The target is the bacterial endonuclease MutS2.

Target sequence: MRHPDDEDRVDDDFFPDPVAIPIENEIDLHSFSPRDIPIVVQEYCREAAERGFEEVRIVHGKGKGVQRRIVQSELARHPDVEAWWDAPPMRGGLGATFARLRTKPKE

Starting binder sequence: SLRERILRYKGDNIEELMEEAEEEEYGEFAFYFDGMSKEEKIEFAEELDEDDPEDLLFKAWIYYKQIGDVKKAKELMDKLVELLKNQ

All structures and outcomes here are computed predictions of the interface, with no experiment behind them.

## Step 1: E54D

In the starting design, the first reference, E54 on binder helix 4 rests against target K64. What does shortening it to aspartate do?

Result: The variant ranks higher and becomes the reference. D54 keeps both the negative charge and the contact with K64, so the contacts alone do not explain the gain.

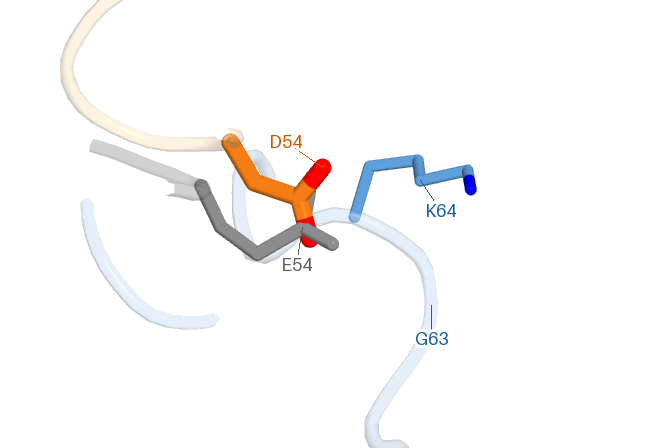
E54D beside target G63 and K64, with the old side chain gray, the new one orange and target residues blue. Only one of the repeated predictions is pictured each time, with dashes for its possible hydrogen bonds; the description keeps to bonds found in a majority of the models.

## Step 2: F44I

F44, on binder helix 3, lies against target R69, I70 and S73. How does isoleucine fare in its place?

Result: It ranks far lower, and F44 stays. No reliable pose is predicted. Isoleucine is hydrophobic too, but its smaller, branched shape probably cannot cover the same surface as a flat ring.

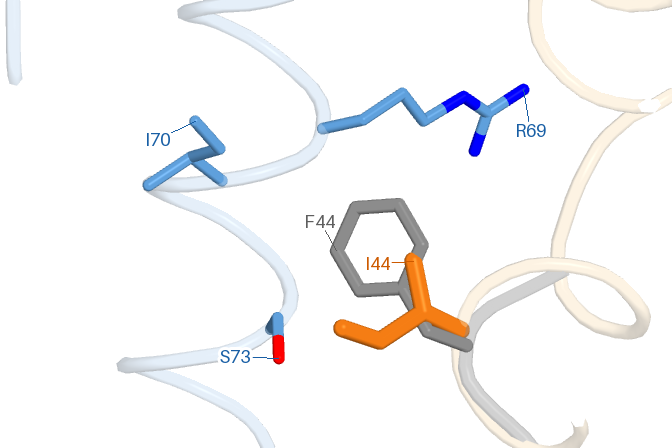
F44I with target R69, I70 and S73.

## Step 3: F31M

On binder helix 2, F31 covers target P34, R35 and P38. What happens with methionine here?

Result: The swap is predicted to be harmful and is dropped. M31 only grazes R35, and binder Y32 loses its packing against target E74. Aromatic rings often stack well on prolines, which a flexible chain may be unable to imitate.

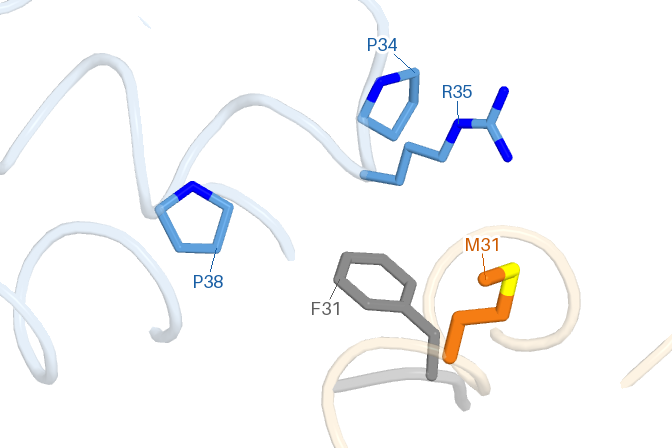
F31M with target P34, R35 and P38.

## Step 4: Y32S

Y32, also on binder helix 2, sits against target P38, I70 and E74 and hydrogen-bonds to S73 and E74. How does serine, another hydroxyl bearer, compare?

Result: Serine ranks far lower, leaving the reference unchanged. The binder cannot be placed with confidence. Serine is probably too short to reach those partners or fill the ring's space.

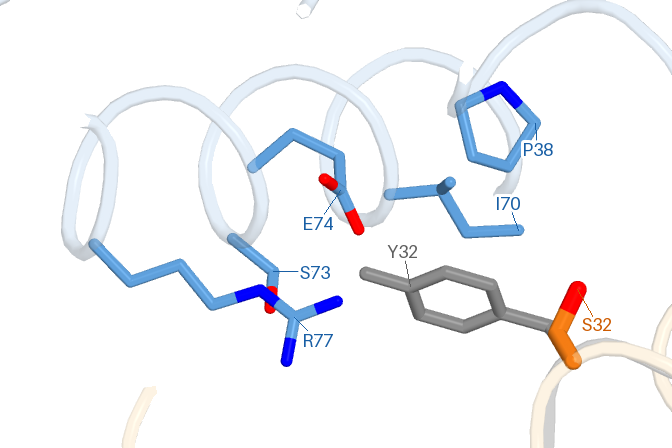
Y32S among target P38, I70, S73, E74 and R77.

## Step 5: Y32D

What if aspartate replaces binder Y32, the hydrogen-bond partner of target S73 and E74?

Result: This is predicted to be very harmful, so tyrosine remains. No dependable pose emerges. Besides removing the ring, the swap would put a negative charge near E74, which may repel it.

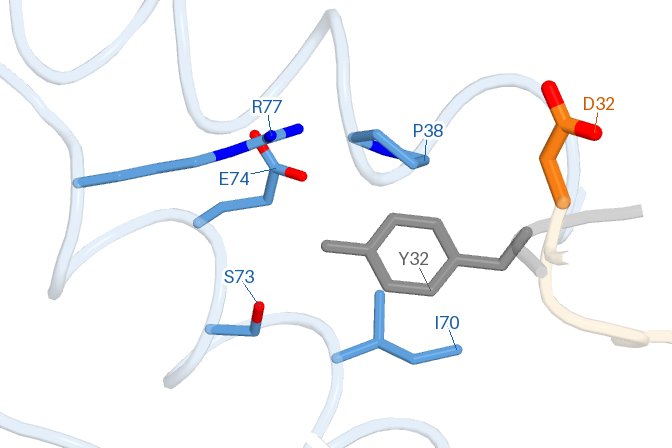
Y32D among target P38, I70, S73, E74 and R77.

## Step 6: F44L

Leucine branches farther from the backbone than isoleucine. How does it do in place of binder F44, against target R69, I70 and S73?

Result: The design ranks far lower and is set aside. Its placement on the target is uncertain. Hydrophobic character alone seems insufficient for this patch.

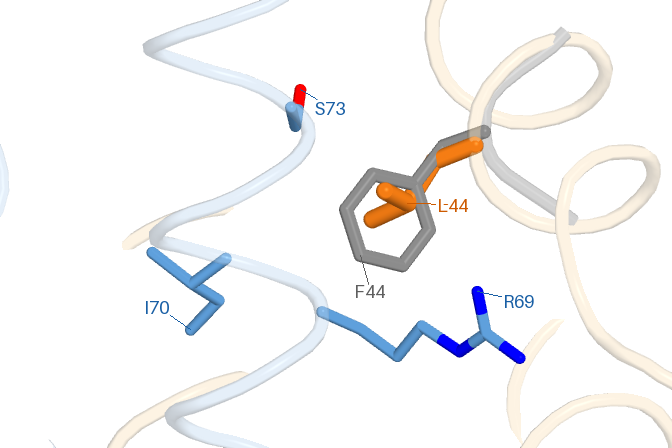
F44L next to target R69, I70 and S73.

## Step 7: Y32H

Histidine has a ring and can form hydrogen bonds. What follows when it replaces binder Y32 among target P38, I70, S73 and E74?

Result: The variant ranks far lower, and the reference stands. In a changed pose, H32 touches I70 and hydrogen-bonds to E74 but misses P38 and S73. The smaller ring probably cannot span the whole site.

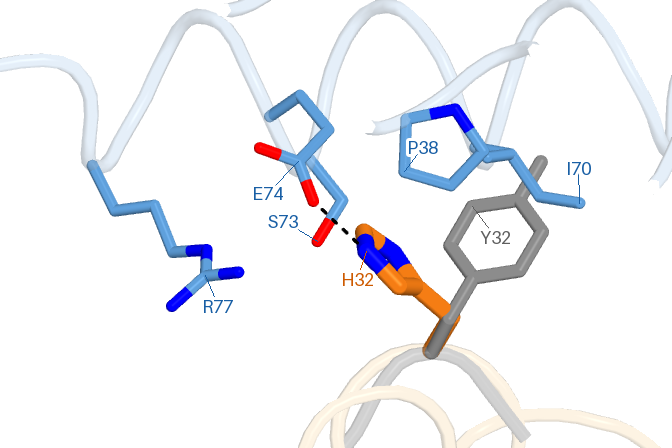
Y32H with target P38, I70, S73, E74 and R77.

## Step 8: L48D

L48, in a binder loop, leans on target R69. What comes of putting a negatively charged aspartate beside that arginine?

Result: The swap is predicted to be very harmful, and L48 is retained. There is no trustworthy pose to inspect. Leucine may cover the arginine's hydrocarbon stem, a job that a short, charged side chain would do poorly.

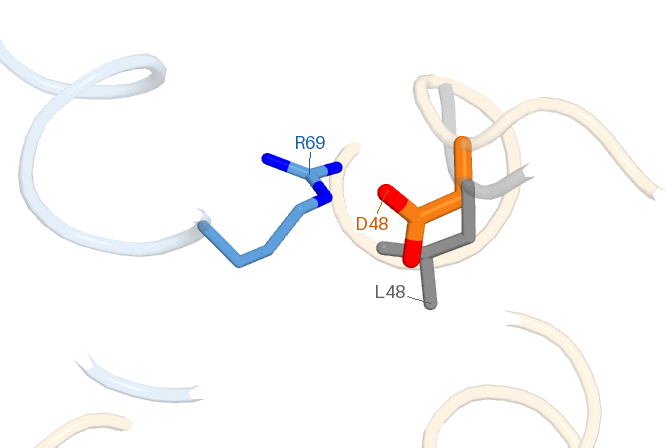
L48D beside target R69.

## Step 9: L48E

Glutamate reaches one carbon farther than aspartate. How does it compare with binder L48 as a partner for target R69?

Result: It ranks far lower than leucine, which stays. Again the binding arrangement is unresolved. Even with more reach, an opposite charge apparently does not replace nonpolar packing here.

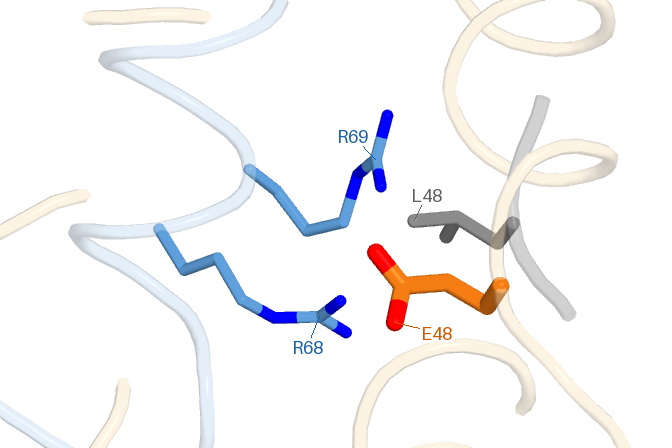
L48E beside target R68 and R69.

## Step 10: F44H

Binder F44 lays a flat ring on target R69, I70 and S73. What is the effect of histidine, which is also flat?

Result: Histidine is predicted to be very harmful and is not adopted. The complex has no well-defined pose. This ring is smaller and more polar, and likely a poorer match for I70.

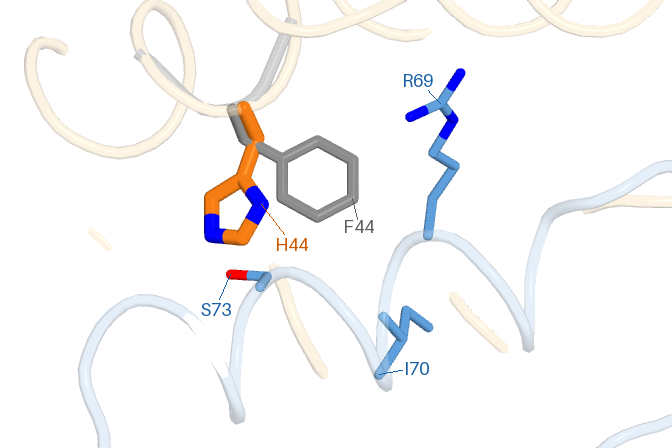
F44H near target R69, I70 and S73.

## Step 11: Y32F

Binder Y32 contacts target P38 and I70 while hydrogen-bonding to S73 and E74. What does removing just its hydroxyl do?

Result: The design ranks far lower, so Y32 is kept. F32 touches only I70, and both hydrogen bonds are gone. The hydroxyl appears to be an anchor that also helps seat the ring.

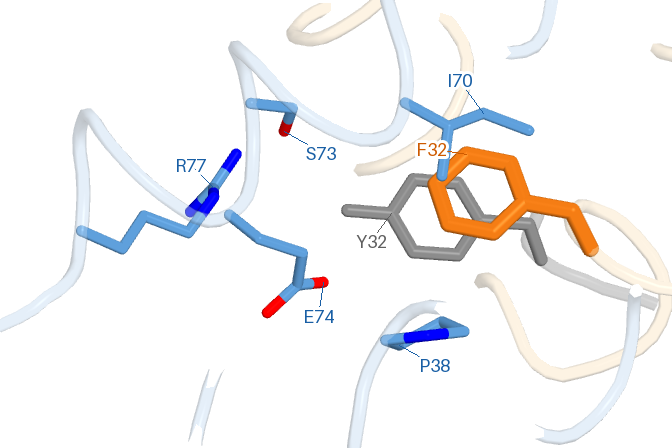
Y32F among target P38, I70, S73, E74 and R77.

## Step 12: F44N

How does asparagine, a small amide, fare where binder F44 meets target R69, I70 and S73?

Result: It ranks far lower, and the reference keeps F44. No pose is predicted with confidence. Any hydrogen bond the amide might offer presumably cannot make up for the lost nonpolar surface.

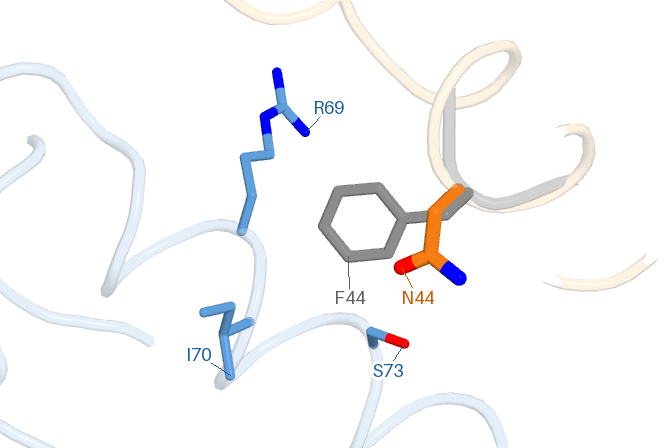
F44N with target R69, I70 and S73.

## Step 13: Y32L

Binder Y32 has nonpolar partners in target P38 and I70, and polar ones in S73 and E74. What happens with leucine?

Result: Predicted to be very harmful, the swap is discarded. The binder's position is left uncertain. Leucine has neither ring nor hydroxyl, so it could probably serve only the nonpolar part of the site.

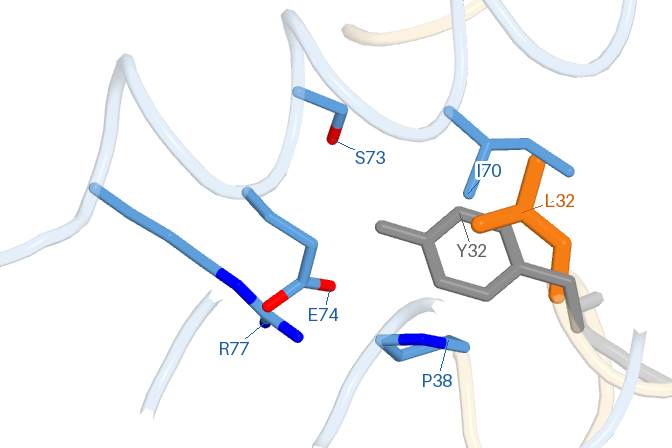
Y32L near target P38, I70, S73, E74 and R77.

## Step 14: L48V

Valine is nonpolar like leucine but one carbon smaller. How does it do where binder L48 meets target R69?

Result: Valine ranks far lower, and L48 remains. V48 makes only glancing contact with R69. Taken with the two acidic swaps, this suggests that the position needs both reach and a nonpolar surface.

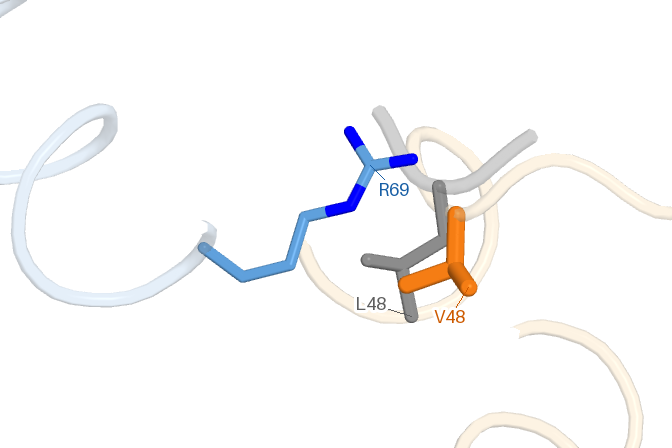
L48V beside target R69.

## Step 15: F29Y

F29, on binder helix 2, nestles among target P34, V66, Q67 and I70. What does adding a hydroxyl do?

Result: The swap is predicted to be helpful, and the reference now carries E54D + F29Y. Y29 touches the same four residues and shows no new hydrogen bond to the target. The hydroxyl may suit the polar surroundings of Q67, but the contacts leave the reason open.

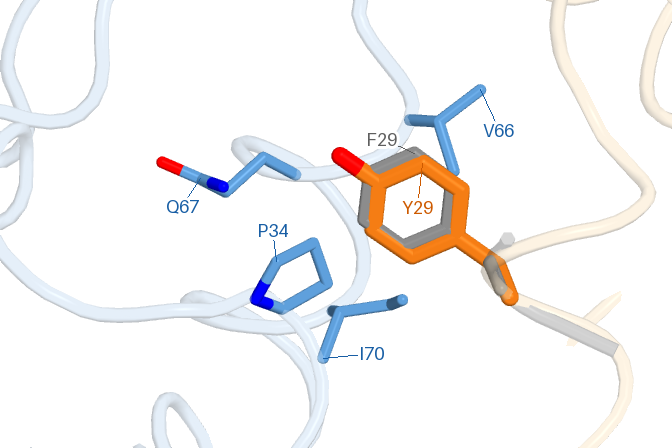
F29Y among target P34, V66, Q67 and I70.

## Step 16: Y32L

In the new reference, binder Y32 rests on target P38, I70 and E74 and hydrogen-bonds to E74. How does leucine fare with binder Y29 nearby?

Result: It ranks far lower here too and is not carried forward. No reliable pose is found. The tyrosine one helical turn away apparently cannot take over the role of Y32.

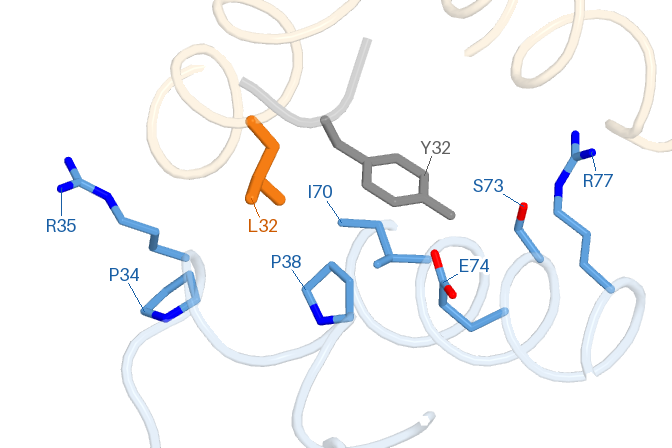
Y32L with target P34, R35, P38, I70, S73, E74 and R77.

## Step 17: D52Y

D52, in a binder loop, only brushes target R68. What comes of placing a large tyrosine there?

Result: The variant ranks far lower, so D52 stays. Y52 makes only marginal contact with target R68 and L94. Binder D52 forms a salt bridge with R68 in the starting design, so its charge may still matter even when direct contact is slight.

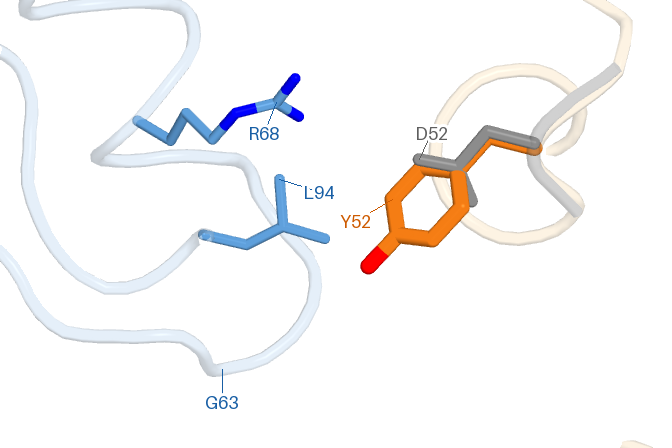
D52Y near target G63, R68 and L94.

## Step 18: Y32H

With Y29 in the binder, how does histidine compare with Y32, which touches target P38 and I70 and hydrogen-bonds to E74?

Result: The swap is predicted to be very harmful, and the reference is unchanged. This time the binder cannot be confidently positioned. As before, histidine probably lacks the reach of tyrosine.

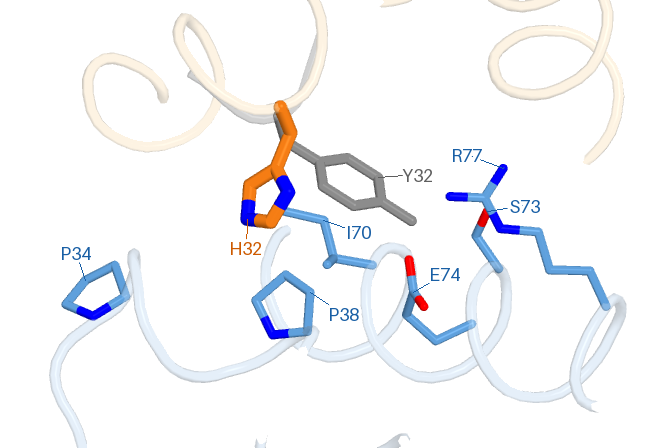
Y32H with target P34, P38, I70, S73, E74 and R77.

## Step 19: E47K

E47, on binder helix 3, makes faint contact with target R69. What does reversing its charge with lysine do?

Result: The design ranks higher and becomes the reference. K47 just skims target R69 and A76, which does not explain the gain. A shift in charge balance, within the binder or across the interface, is one possibility.

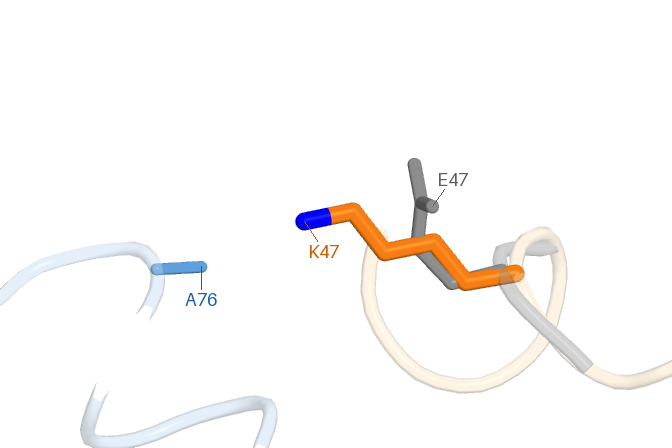
E47K beside target A76.

## The final design

The best design overall carries E54D + F29Y + E47K. It ranks far higher than the start, and its interface is predicted with confidence.

Final binder sequence: SLRERILRYKGDNIEELMEEAEEEEYGEYAFYFDGMSKEEKIEFAEKLDEDDPDDLLFKAWIYYKQIGDVKKAKELMDKLVELLKNQ

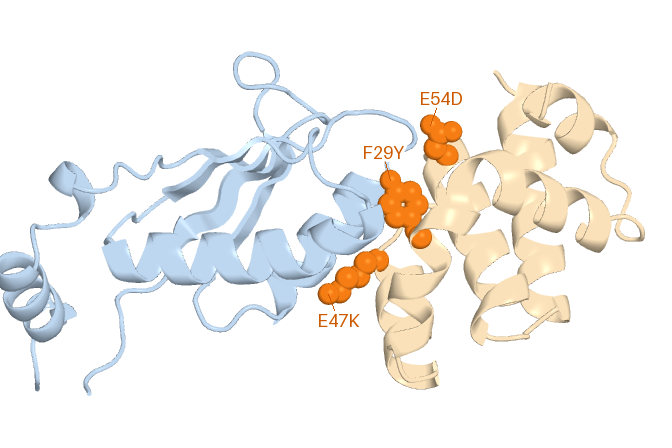
The whole final complex, with the target pale blue, the binder pale orange and the side chains changed by E54D + F29Y + E47K as orange spheres.

## What this target wants from a binder

The predictions favor a group of aromatic side chains over the target's helical surface around P34, P38, V66 and I70. Binder position 32 calls for tyrosine, whose ring meets target P38 and I70 while it hydrogen-bonds to S73 and E74. Phenylalanine is preferred at binder position 44, against target R69, I70 and S73, and at position 31, over the two prolines. At binder position 29, tyrosine ranks higher than phenylalanine.

Around this core, the predictions favor binder L48 against target R69, binder D52 near target R68 and binder D54 beside target K64. Lysine is preferred to glutamate at binder position 47, for unclear reasons. In the final model, binder D55 also forms a salt bridge with target R69, and binder Y26 and F58 cover target V66, although no swap tests these positions.

The changes to avoid, by these predictions, are shrinking or removing the binder's rings at 31, 32 and 44, dropping the hydroxyl at 32, making 48 shorter or acidic, and trading the aspartate at 52 for tyrosine.